The site on this KOW domain-containing protein from Eubacteriales posed a problem of mixed chemistry. Nonpolar side chains on its strands and a helix lay near charged groups of both signs, so a binder had to cover the former while compensating the latter for any water it displaced. The binder was a nanobody, numbered here sequentially along its chain, as is the target. Every structure and outcome below was computed, and no binding was measured.

Target sequence: MCSHVSDLVISLAGRDRDEVMLVVREEENFLWLANGKLRRAEKPKRKKRRHTTFVAHCDERTREKLLTTGRLTNSDIRKALSIWAGENQNTDQERESEHG

Starting nanobody: QVQLVESGGGLVQPGGSLRLSCVASGFTSANVKIDITGWFRQAPGKEREGLSRIITSGGGATSYSDSVKGRFTISRDNAKNTVYLQMNSLKPEDTAVYYCARALLTGPEKAKYSYWGQGTQVTVSS

The two are predicted to dock like this:
Amino acid sequence: MCSHVSDLVISLAGRDRDEVMLVVREEENFLWLANGKLRRAEKPKRKKRRHTTFVAHCDERTREKLLTTGRLTNSDIRKALSIWAGENQNTDQERESEHG
Amino acid sequence: QVQLVESGGGLVQPGGSLRLSCVASGFTSANVKIDITGWFRQAPGKEREGLSRIITSGGGATSYSDSVKGRFTISRDNAKNTVYLQMNSLKPEDTAVYYCARALLTGPEKAKYSYWGQGTQVTVSS
Repeated sequence: MCSHVSDLVISLAGRDRDEVMLVVREEENFLWLANGKLRRAEKPKRKKRRHTTFVAHCDERTREKLLTTGRLTNSDIRKALSIWAGENQNTDQERESEHG
Repeated sequence: QVQLVESGGGLVQPGGSLRLSCVASGFTSANVKIDITGWFRQAPGKEREGLSRIITSGGGATSYSDSVKGRFTISRDNAKNTVYLQMNSLKPEDTAVYYCARALLTGPEKAKYSYWGQGTQVTVSS
């Protein structure tokens, strides 16, 4: 059974539709999601697994913290989402390919 | 230079079918993490209604509004940079101008549909 705890998913339904969030907890048919903003770590949203889809694995440091401590702060979650978005990584690498 | 062009609209009898196409051109992929194409419609005097969407990056996950679920199917042809809406079992209340729209996410913010086609008319009438 493949665990999605710490993975980034996008919501397919509801008011969170089209929003990327982090899986903080997993049940058989449900994921508990937070984004560190409106969906805070201390009150994650429970969504049916089929109403989400996988986007990416989060960075290793965030994953290790969640798996070893069982908790992330709202700042941790926002940072993990920003790392995935590539605000620090894609700028340097993709600048040159944009000129092609 | 960025364009979305819808086609495939027209007049059809109740119970009929139509297939809409949305061809995208002029888009660049720089820093795009999530790429979503959606179909919307608007009838005269009504607010614009979201019908379906496909996440065209990755595995192509789809979703539908309750008003069209089971009757409409969204799909994508990556080679043609085209998204389709197959509309079956059409009803007079499906009469509207149909638009495709595209949301490109470069960050963690909720997707916003910033690119729109000009629309194609669908009329369901006996």

In the starting model, CDR1 placed K33 against target W84 and A85, and I34 against target V55 and W84. In CDR2, I55 met target I10, A61 met target L12 and T53, and R53 formed a salt bridge with target D18. CDR3 set P108 against target L81 and hydrogen-bonded through K110 to the backbone of target R15. Each round introduced substitutions into the best design so far, called the parent.

## Round 1

N31Y+I36K+A111K underperformed the parent in silico. N31 had hydrogen-bonded to target E98, while I36 and A111 had rested against target D18. Lysines near an aspartate might form salt bridges, but they are long and costly to desolvate, which may have mattered more. The variant could not be placed reliably and was discarded.

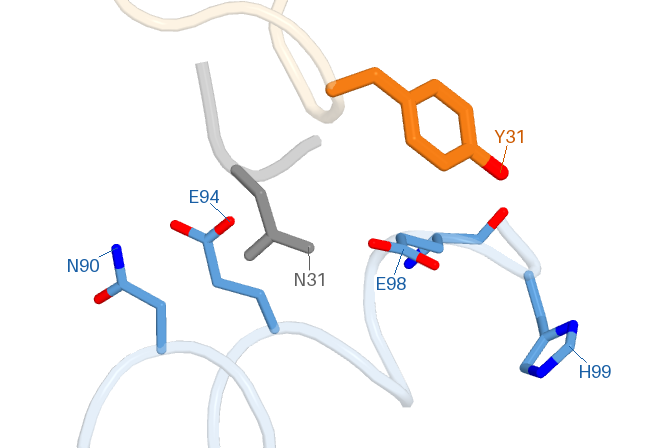
N31Y, laid onto the parent's pose near target E94 and E98, with the old side chain gray, the new one orange and target residues blue. The close-ups each come from a single predicted structure, whose polar contacts are dashed; the text counts only contacts that most of the models share.

## Round 2

N31R+I34Y+T106F+K110W came out behind in the prediction. In the parent, I34 had fitted against target V55 and W84, and K110 had reached the backbone of target R15. Bulky rings may have suited neither spot, but the variant's binding geometry was too uncertain to show this.

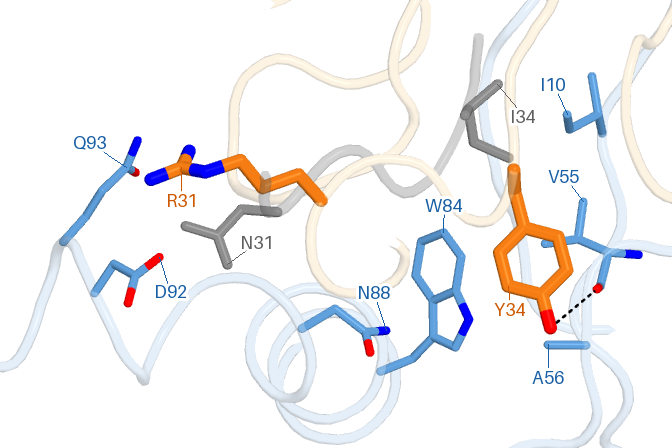
I34Y and N31R, with target V55, W84, N88 and D92.

## Round 3

With N31L+K33V+A111V, the design scored below the parent. N31 had hydrogen-bonded to target E98 and K33 to the backbone of target W84. Leucine and valine side chains can form no such bonds, a plausible cost, although no dependable complex emerged to inspect.

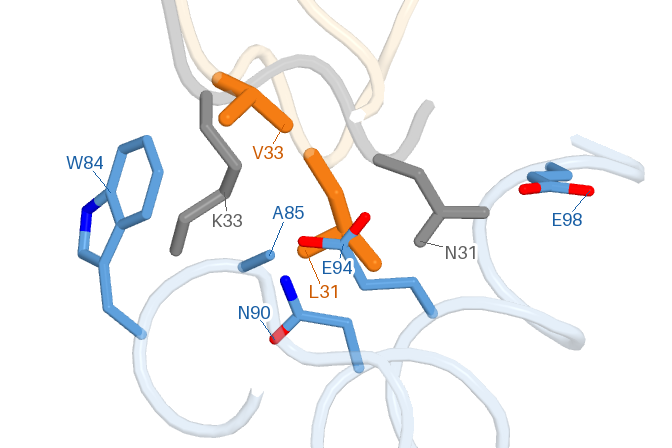
K33V and N31L, overlaid on the parent's pose beside target W84, A85 and E98.

## Round 4

A30K+I34R+I55V+G107L was expected to reduce affinity. It put a charge where I34 had met nonpolar target V55 and W84, and shortened the side chain that had touched target I10. Either could weaken hydrophobic packing, though the new contacts remained unresolved.

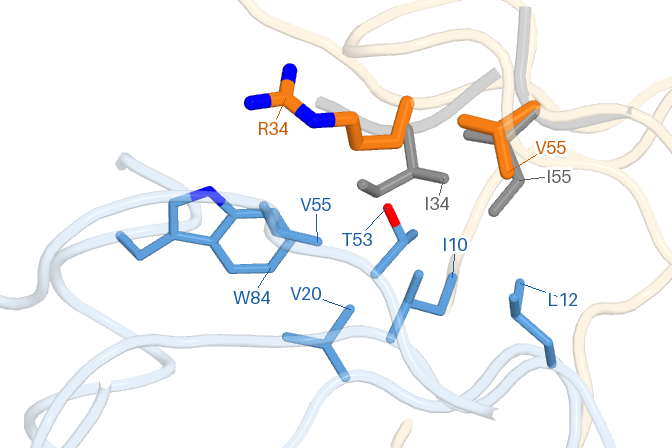
I34R and I55V in the parent's pose, with target I10, V55 and W84.

## Round 5

K33R+I36L+L105F underperformed in silico. Each substitution preserved charge or nonpolar character, yet the variant found no well-defined position. Shape may therefore have mattered where K33 had met target W84 and A85, or where I36 and L105 had approached target D18.

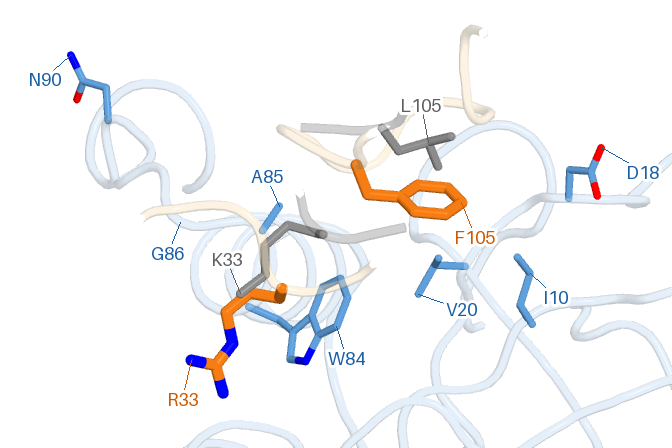
K33R and L105F, with target I10, D18, W84 and A85.

## Round 6

The combination N31D+R53Y+A111Y+Y113W scored below the parent. R53 had lain close to the like-charged target R17, but had also paired with target D18. Tyrosine would remove the attraction along with the repulsion, while larger rings at binder positions 111 and 113 might crowd the same aspartate. The model was too uncertain to confirm either effect.

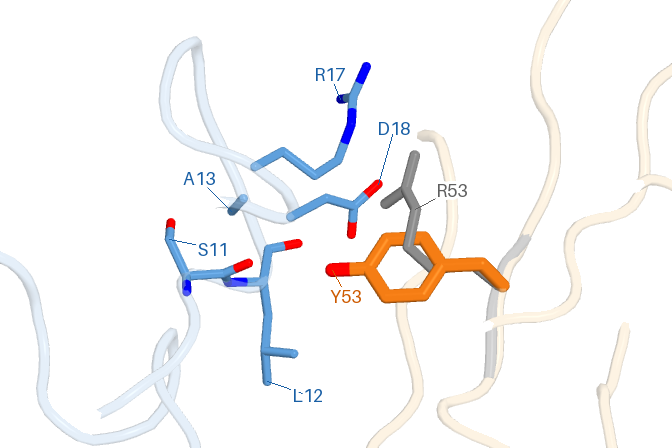
R53Y, superposed on the parent's pose near target L12, R17 and D18.

## Round 7

R53D+I55L+E109Q came out behind in the prediction, leaving the starting design as parent. An aspartate replacing R53 might complement target R17, but it would also face target D18, the former salt-bridge partner. That exchange was probably unfavorable, though the variant yielded no trustworthy contacts.

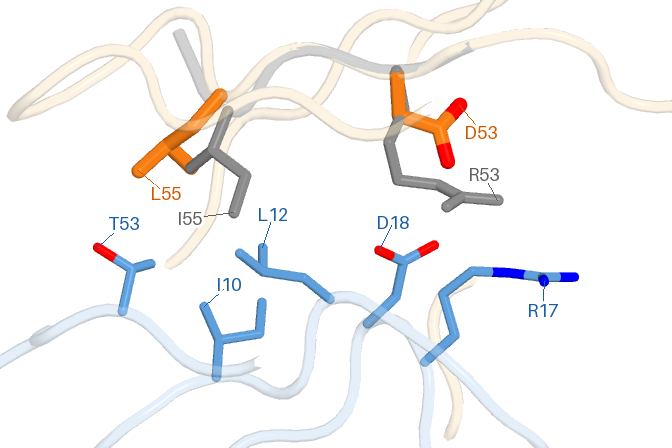
R53D and I55L in the parent's pose, with target I10, R17 and D18.

## Round 8

A30P+G59D+L105M+K110R outperformed the parent in silico by a wide margin, and all four substitutions were carried forward. R110 kept the lysine's hydrogen bond to the backbone of target R15, added one to that of target R17 and lay against target D18. Arginine's guanidinium can donate to several carbonyls at once, which may have outweighed its closeness to the charge of target R17.

M105 reached target I10, whereas leucine had only grazed target D18. P30 gained a main-chain hydrogen bond with target Q89, and the unchanged P108 now both touched target V20 and bonded to its backbone. D59 had no steady partner. No single substitution could be credited with the gain.

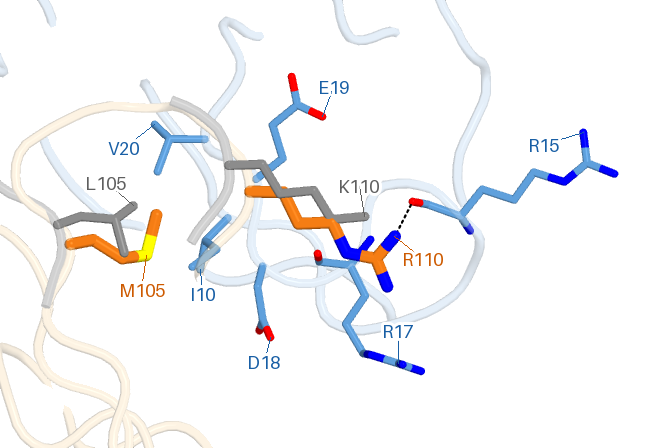
K110R and L105M, with target I10, R15, R17 and D18.

## Round 9

T106H+P108L+Y113A scored far below the new parent. P108 had nestled among target V20, L81 and W84, and Y113 had hydrogen-bonded to target D18. Losing the proline's rigidity or the tyrosine's hydroxyl may have unsettled CDR3, and no clear binding mode remained.

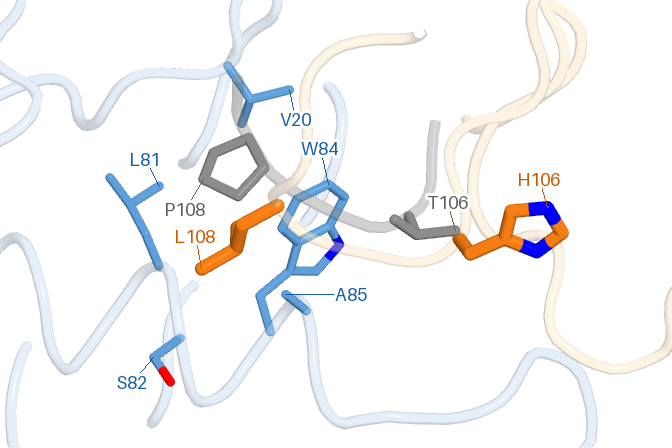
P108L and T106H, laid onto the parent's pose by target V20, L81, W84 and A85.

## Round 10

S29H+I34Y+T106Y was expected to reduce affinity sharply. Y34 retained the isoleucine's contacts with target I10, V55 and W84, while H29 and Y106 engaged little or nothing. Elsewhere, I55 and M105 lost target I10, and A111 lost a main-chain hydrogen bond with target D18. One reading is that the larger Y34 held its neighbors away from the surface.

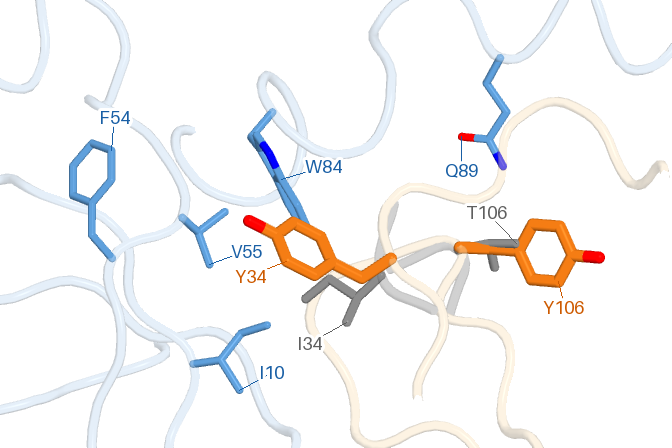
I34Y and T106Y near target I10, V55, W84 and Q89, with the parent laid onto the new pose.

## Round 11

P30K+R53Y+Y113H came out far behind in the prediction. R53 and Y113 had both made polar contacts with target D18, and P30 had bonded to the backbone of target Q89. Weaker recognition of the aspartate was a reasonable suspect, as in round 6, but the variant's placement was unreliable.

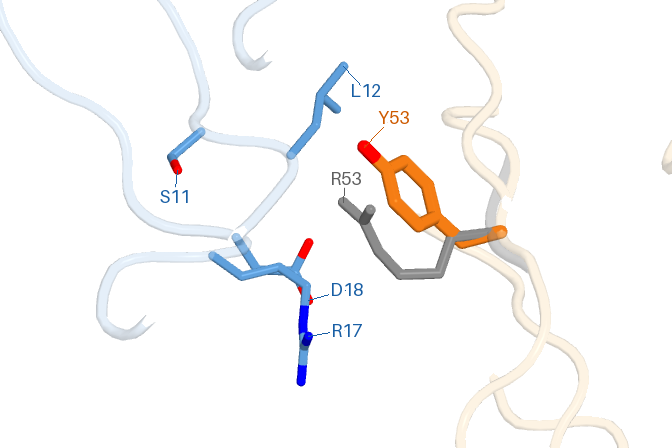
R53Y in the parent's pose, with target S11, L12, R17 and D18.

## Round 12

S57G+G60T+S114D scored above the parent and replaced it. The new residues did little directly: G57 brushed target V55 and Q89, T60 brushed target T53, and D114 made no lasting contact. The previously idle D59, however, now lay against target M1, hydrogen-bonded to its backbone, and formed a main-chain bond with target F54.

Glycine permits backbone angles that other residues disfavor, so moving one within CDR2 may have let the loop meet the target strand. This apparently outweighed the loss of I34 and I55 contacts with target I10. R110 also ceased to sit near the charge of target R17.

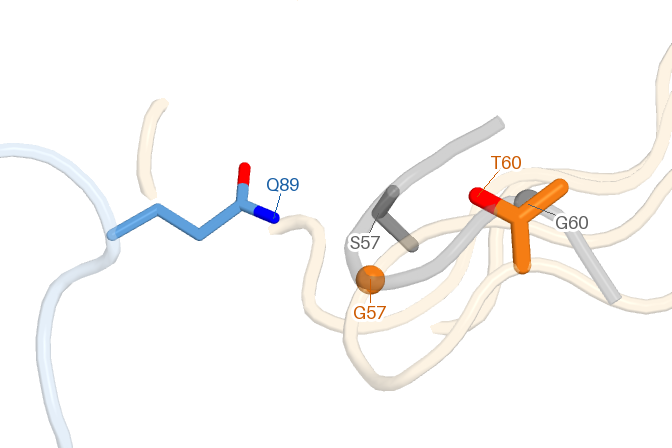
S57G and G60T, with target Q89.

## Round 13

T28V+G57S+D59S+R110K underperformed the new parent in silico. S57 gained a hydrogen bond to the backbone of target F54 and contact with target V55, but S59 gave up target M1 and only skimmed F54. K110 held just the backbone of target R15, and P30 lost its bond to target Q89. These losses seemed to exceed the gains.

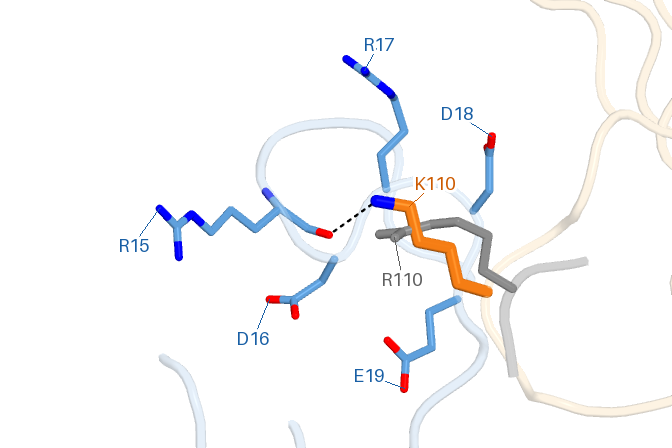
R110K, with target R15, R17 and D18.

## Round 14

With G58L+P108I+E109R, the design came out far behind in the prediction. L58 gained contacts along target F54 to A56, but the binder shifted. I108 still touched target L81 and W84 while losing both packing and main-chain bonding with target V20, and the charge reversal broke the salt bridge from E109 to target K37. Extra CDR2 contact apparently could not repay the disruption of CDR3.

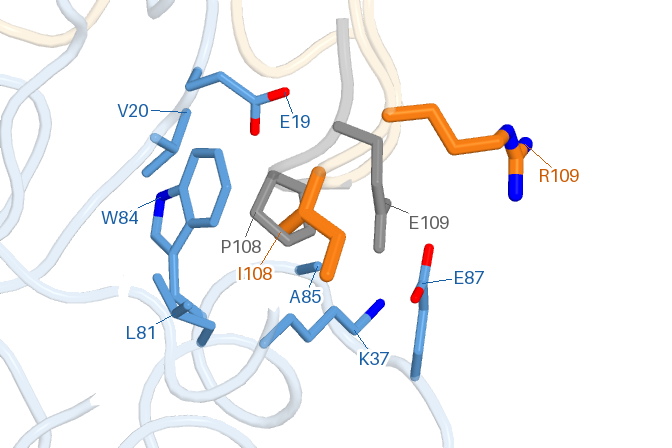
P108I and E109R, with target V20, K37, L81 and W84.

## Round 15

T56G+G57A+D59S was expected to reduce affinity. A57 settled against target V55, and S59 kept the main-chain bond with target F54, which requires no particular side chain. As in round 13, however, contact with target M1 disappeared, as did the bond from P30 to target Q89. Both rounds replaced G57 and D59 together, so their effects could not be separated.

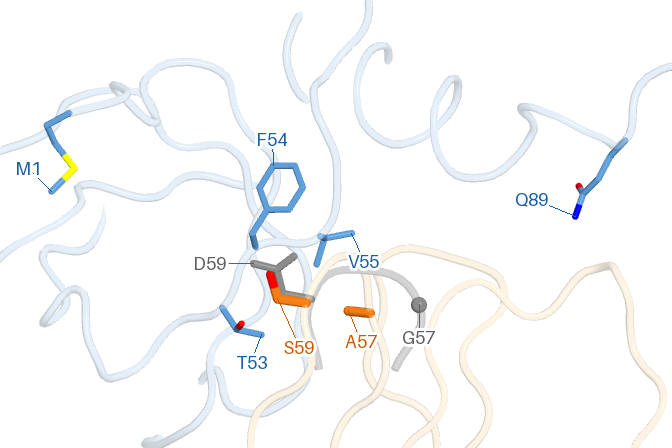
D59S and G57A, with target M1, F54, V55 and Q89.

## Round 16

N31H+G58R+E109V scored far below the parent. R58 lay against target F54, while neighboring D59 lost its hold on that residue and its packing with target M1, suggesting that the arginine had displaced it. V109 lacked the charge to pair with target K37. H31, like the asparagine, only grazed target N88.

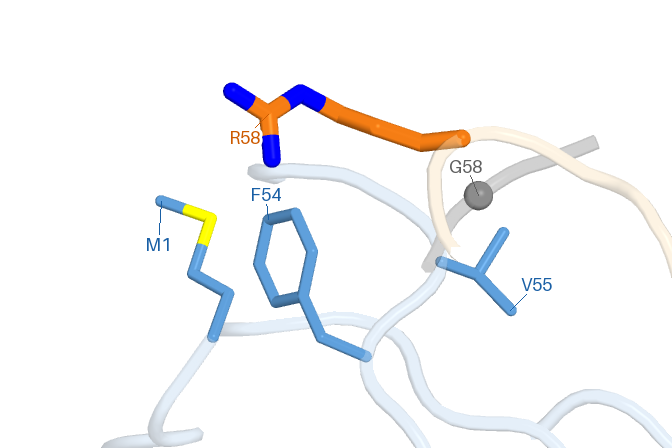
G58R, with target M1, F54 and V55.

## Round 17

P30N+P108H+R110Y underperformed badly in silico. H108 traded the proline's nonpolar seat on target V20, L81 and W84 for a hydrogen bond to target E87, and neither N30 nor Y110 kept a stable contact. M105 also left target I10 and E109 lost its salt bridge with target K37, implying that the CDR3 contacts depended on one another.

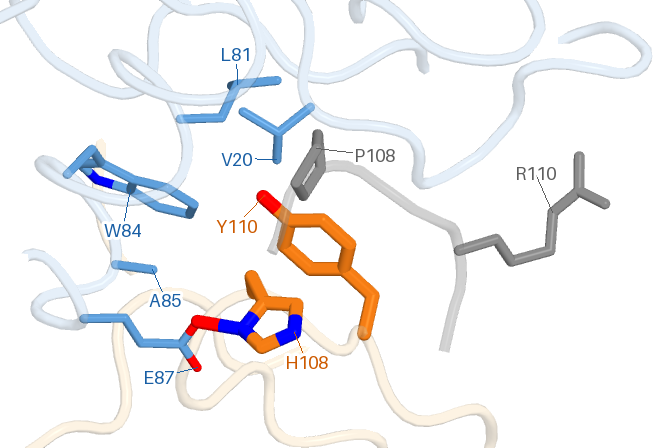
P108H and R110Y near target V20, W84 and E87, with the parent laid onto the new pose.

## Round 18

For I34L+G58Y+D59Q, a large reduction in affinity was expected. L34 preserved packing with target V55 and W84, Y58 covered target M1 and F54, and Q59 hydrogen-bonded to target M1 and T53. Yet the main-chain bonds from binder positions 59 and 30 to target F54 and Q89 vanished, and K33 traded its hold on target W84 for bonds to target N88. With gains and losses so mixed, the contacts only partly explained the size of the drop.

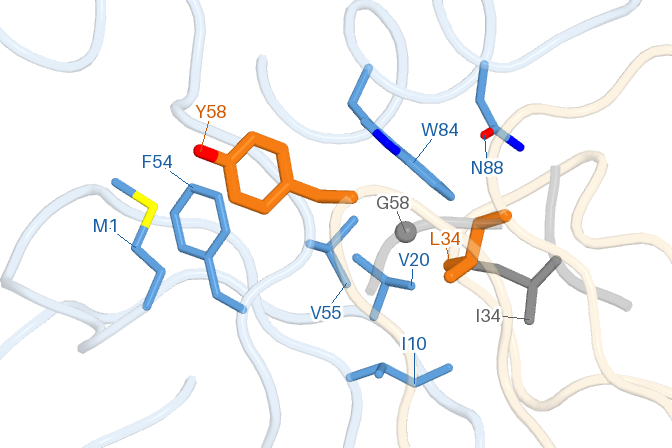
I34L and G58Y, with target M1, F54, V55 and W84.

## Round 19

P30T+G57W+G58M+D59W came out far behind in the prediction. Bulky side chains replaced the glycines beside target V55 and the aspartate that had held target M1 and F54. The loop probably could no longer approach as closely, though the variant gave no credible pose from which to judge.

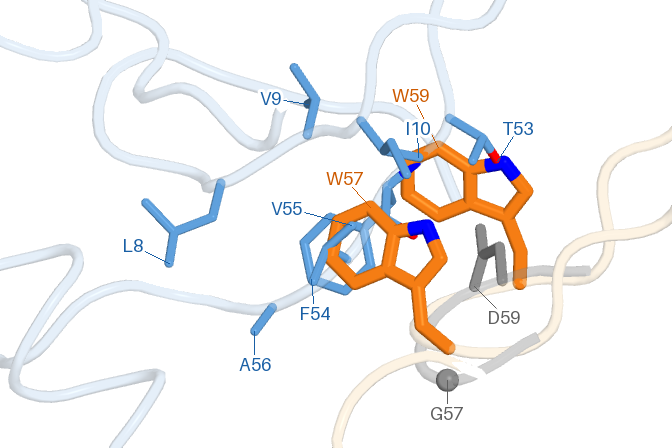
D59W and G57W, overlaid on the parent's pose near target T53, F54 and V55.

## The resulting design

The best design was that of round 12, which scored far above the start and combined A30P+G59D+L105M+K110R with S57G+G60T+S114D.

Final nanobody: QVQLVESGGGLVQPGGSLRLSCVASGFTSPNVKIDITGWFRQAPGKEREGLSRIITGGDTATSYSDSVKGRFTISRDNAKNTVYLQMNSLKPEDTAVYYCARALMTGPERAKYDYWGQGTQVTVSS

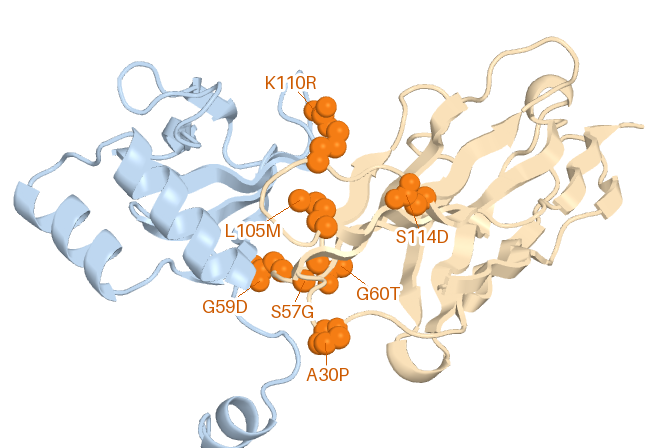
The final complex, with the target pale blue, the binder pale orange and side chains that differ from the start as orange spheres.

Because substitutions always came in groups, the preferences at individual positions remained inferences. On the nonpolar surface, the predictions favored moderately sized aliphatic residues: I34 against target V55 and W84, M105 against target I10, and P108 against target V20, L81 and W84. Around these they favored matched charges, with R53 facing target D18 and E109 facing target K37.

They also favored hydrogen bonds to the target's backbone, made by arginine at binder position 110 to target R15 and R17, aspartate at 59 to target M1 and F54, lysine at 33 to target W84 and E87, and the main chains of P30 and P108 to target Q89 and V20. Glycine was preferred at binder positions 57 and 58, probably to keep D59 within reach of its partners.

The changes to avoid, on this evidence, were replacing P108, enlarging G58, putting rings or charge in place of I34, and removing the charges of R53, E109 or R110. A new local contact was seldom favored when the surrounding residues lost theirs.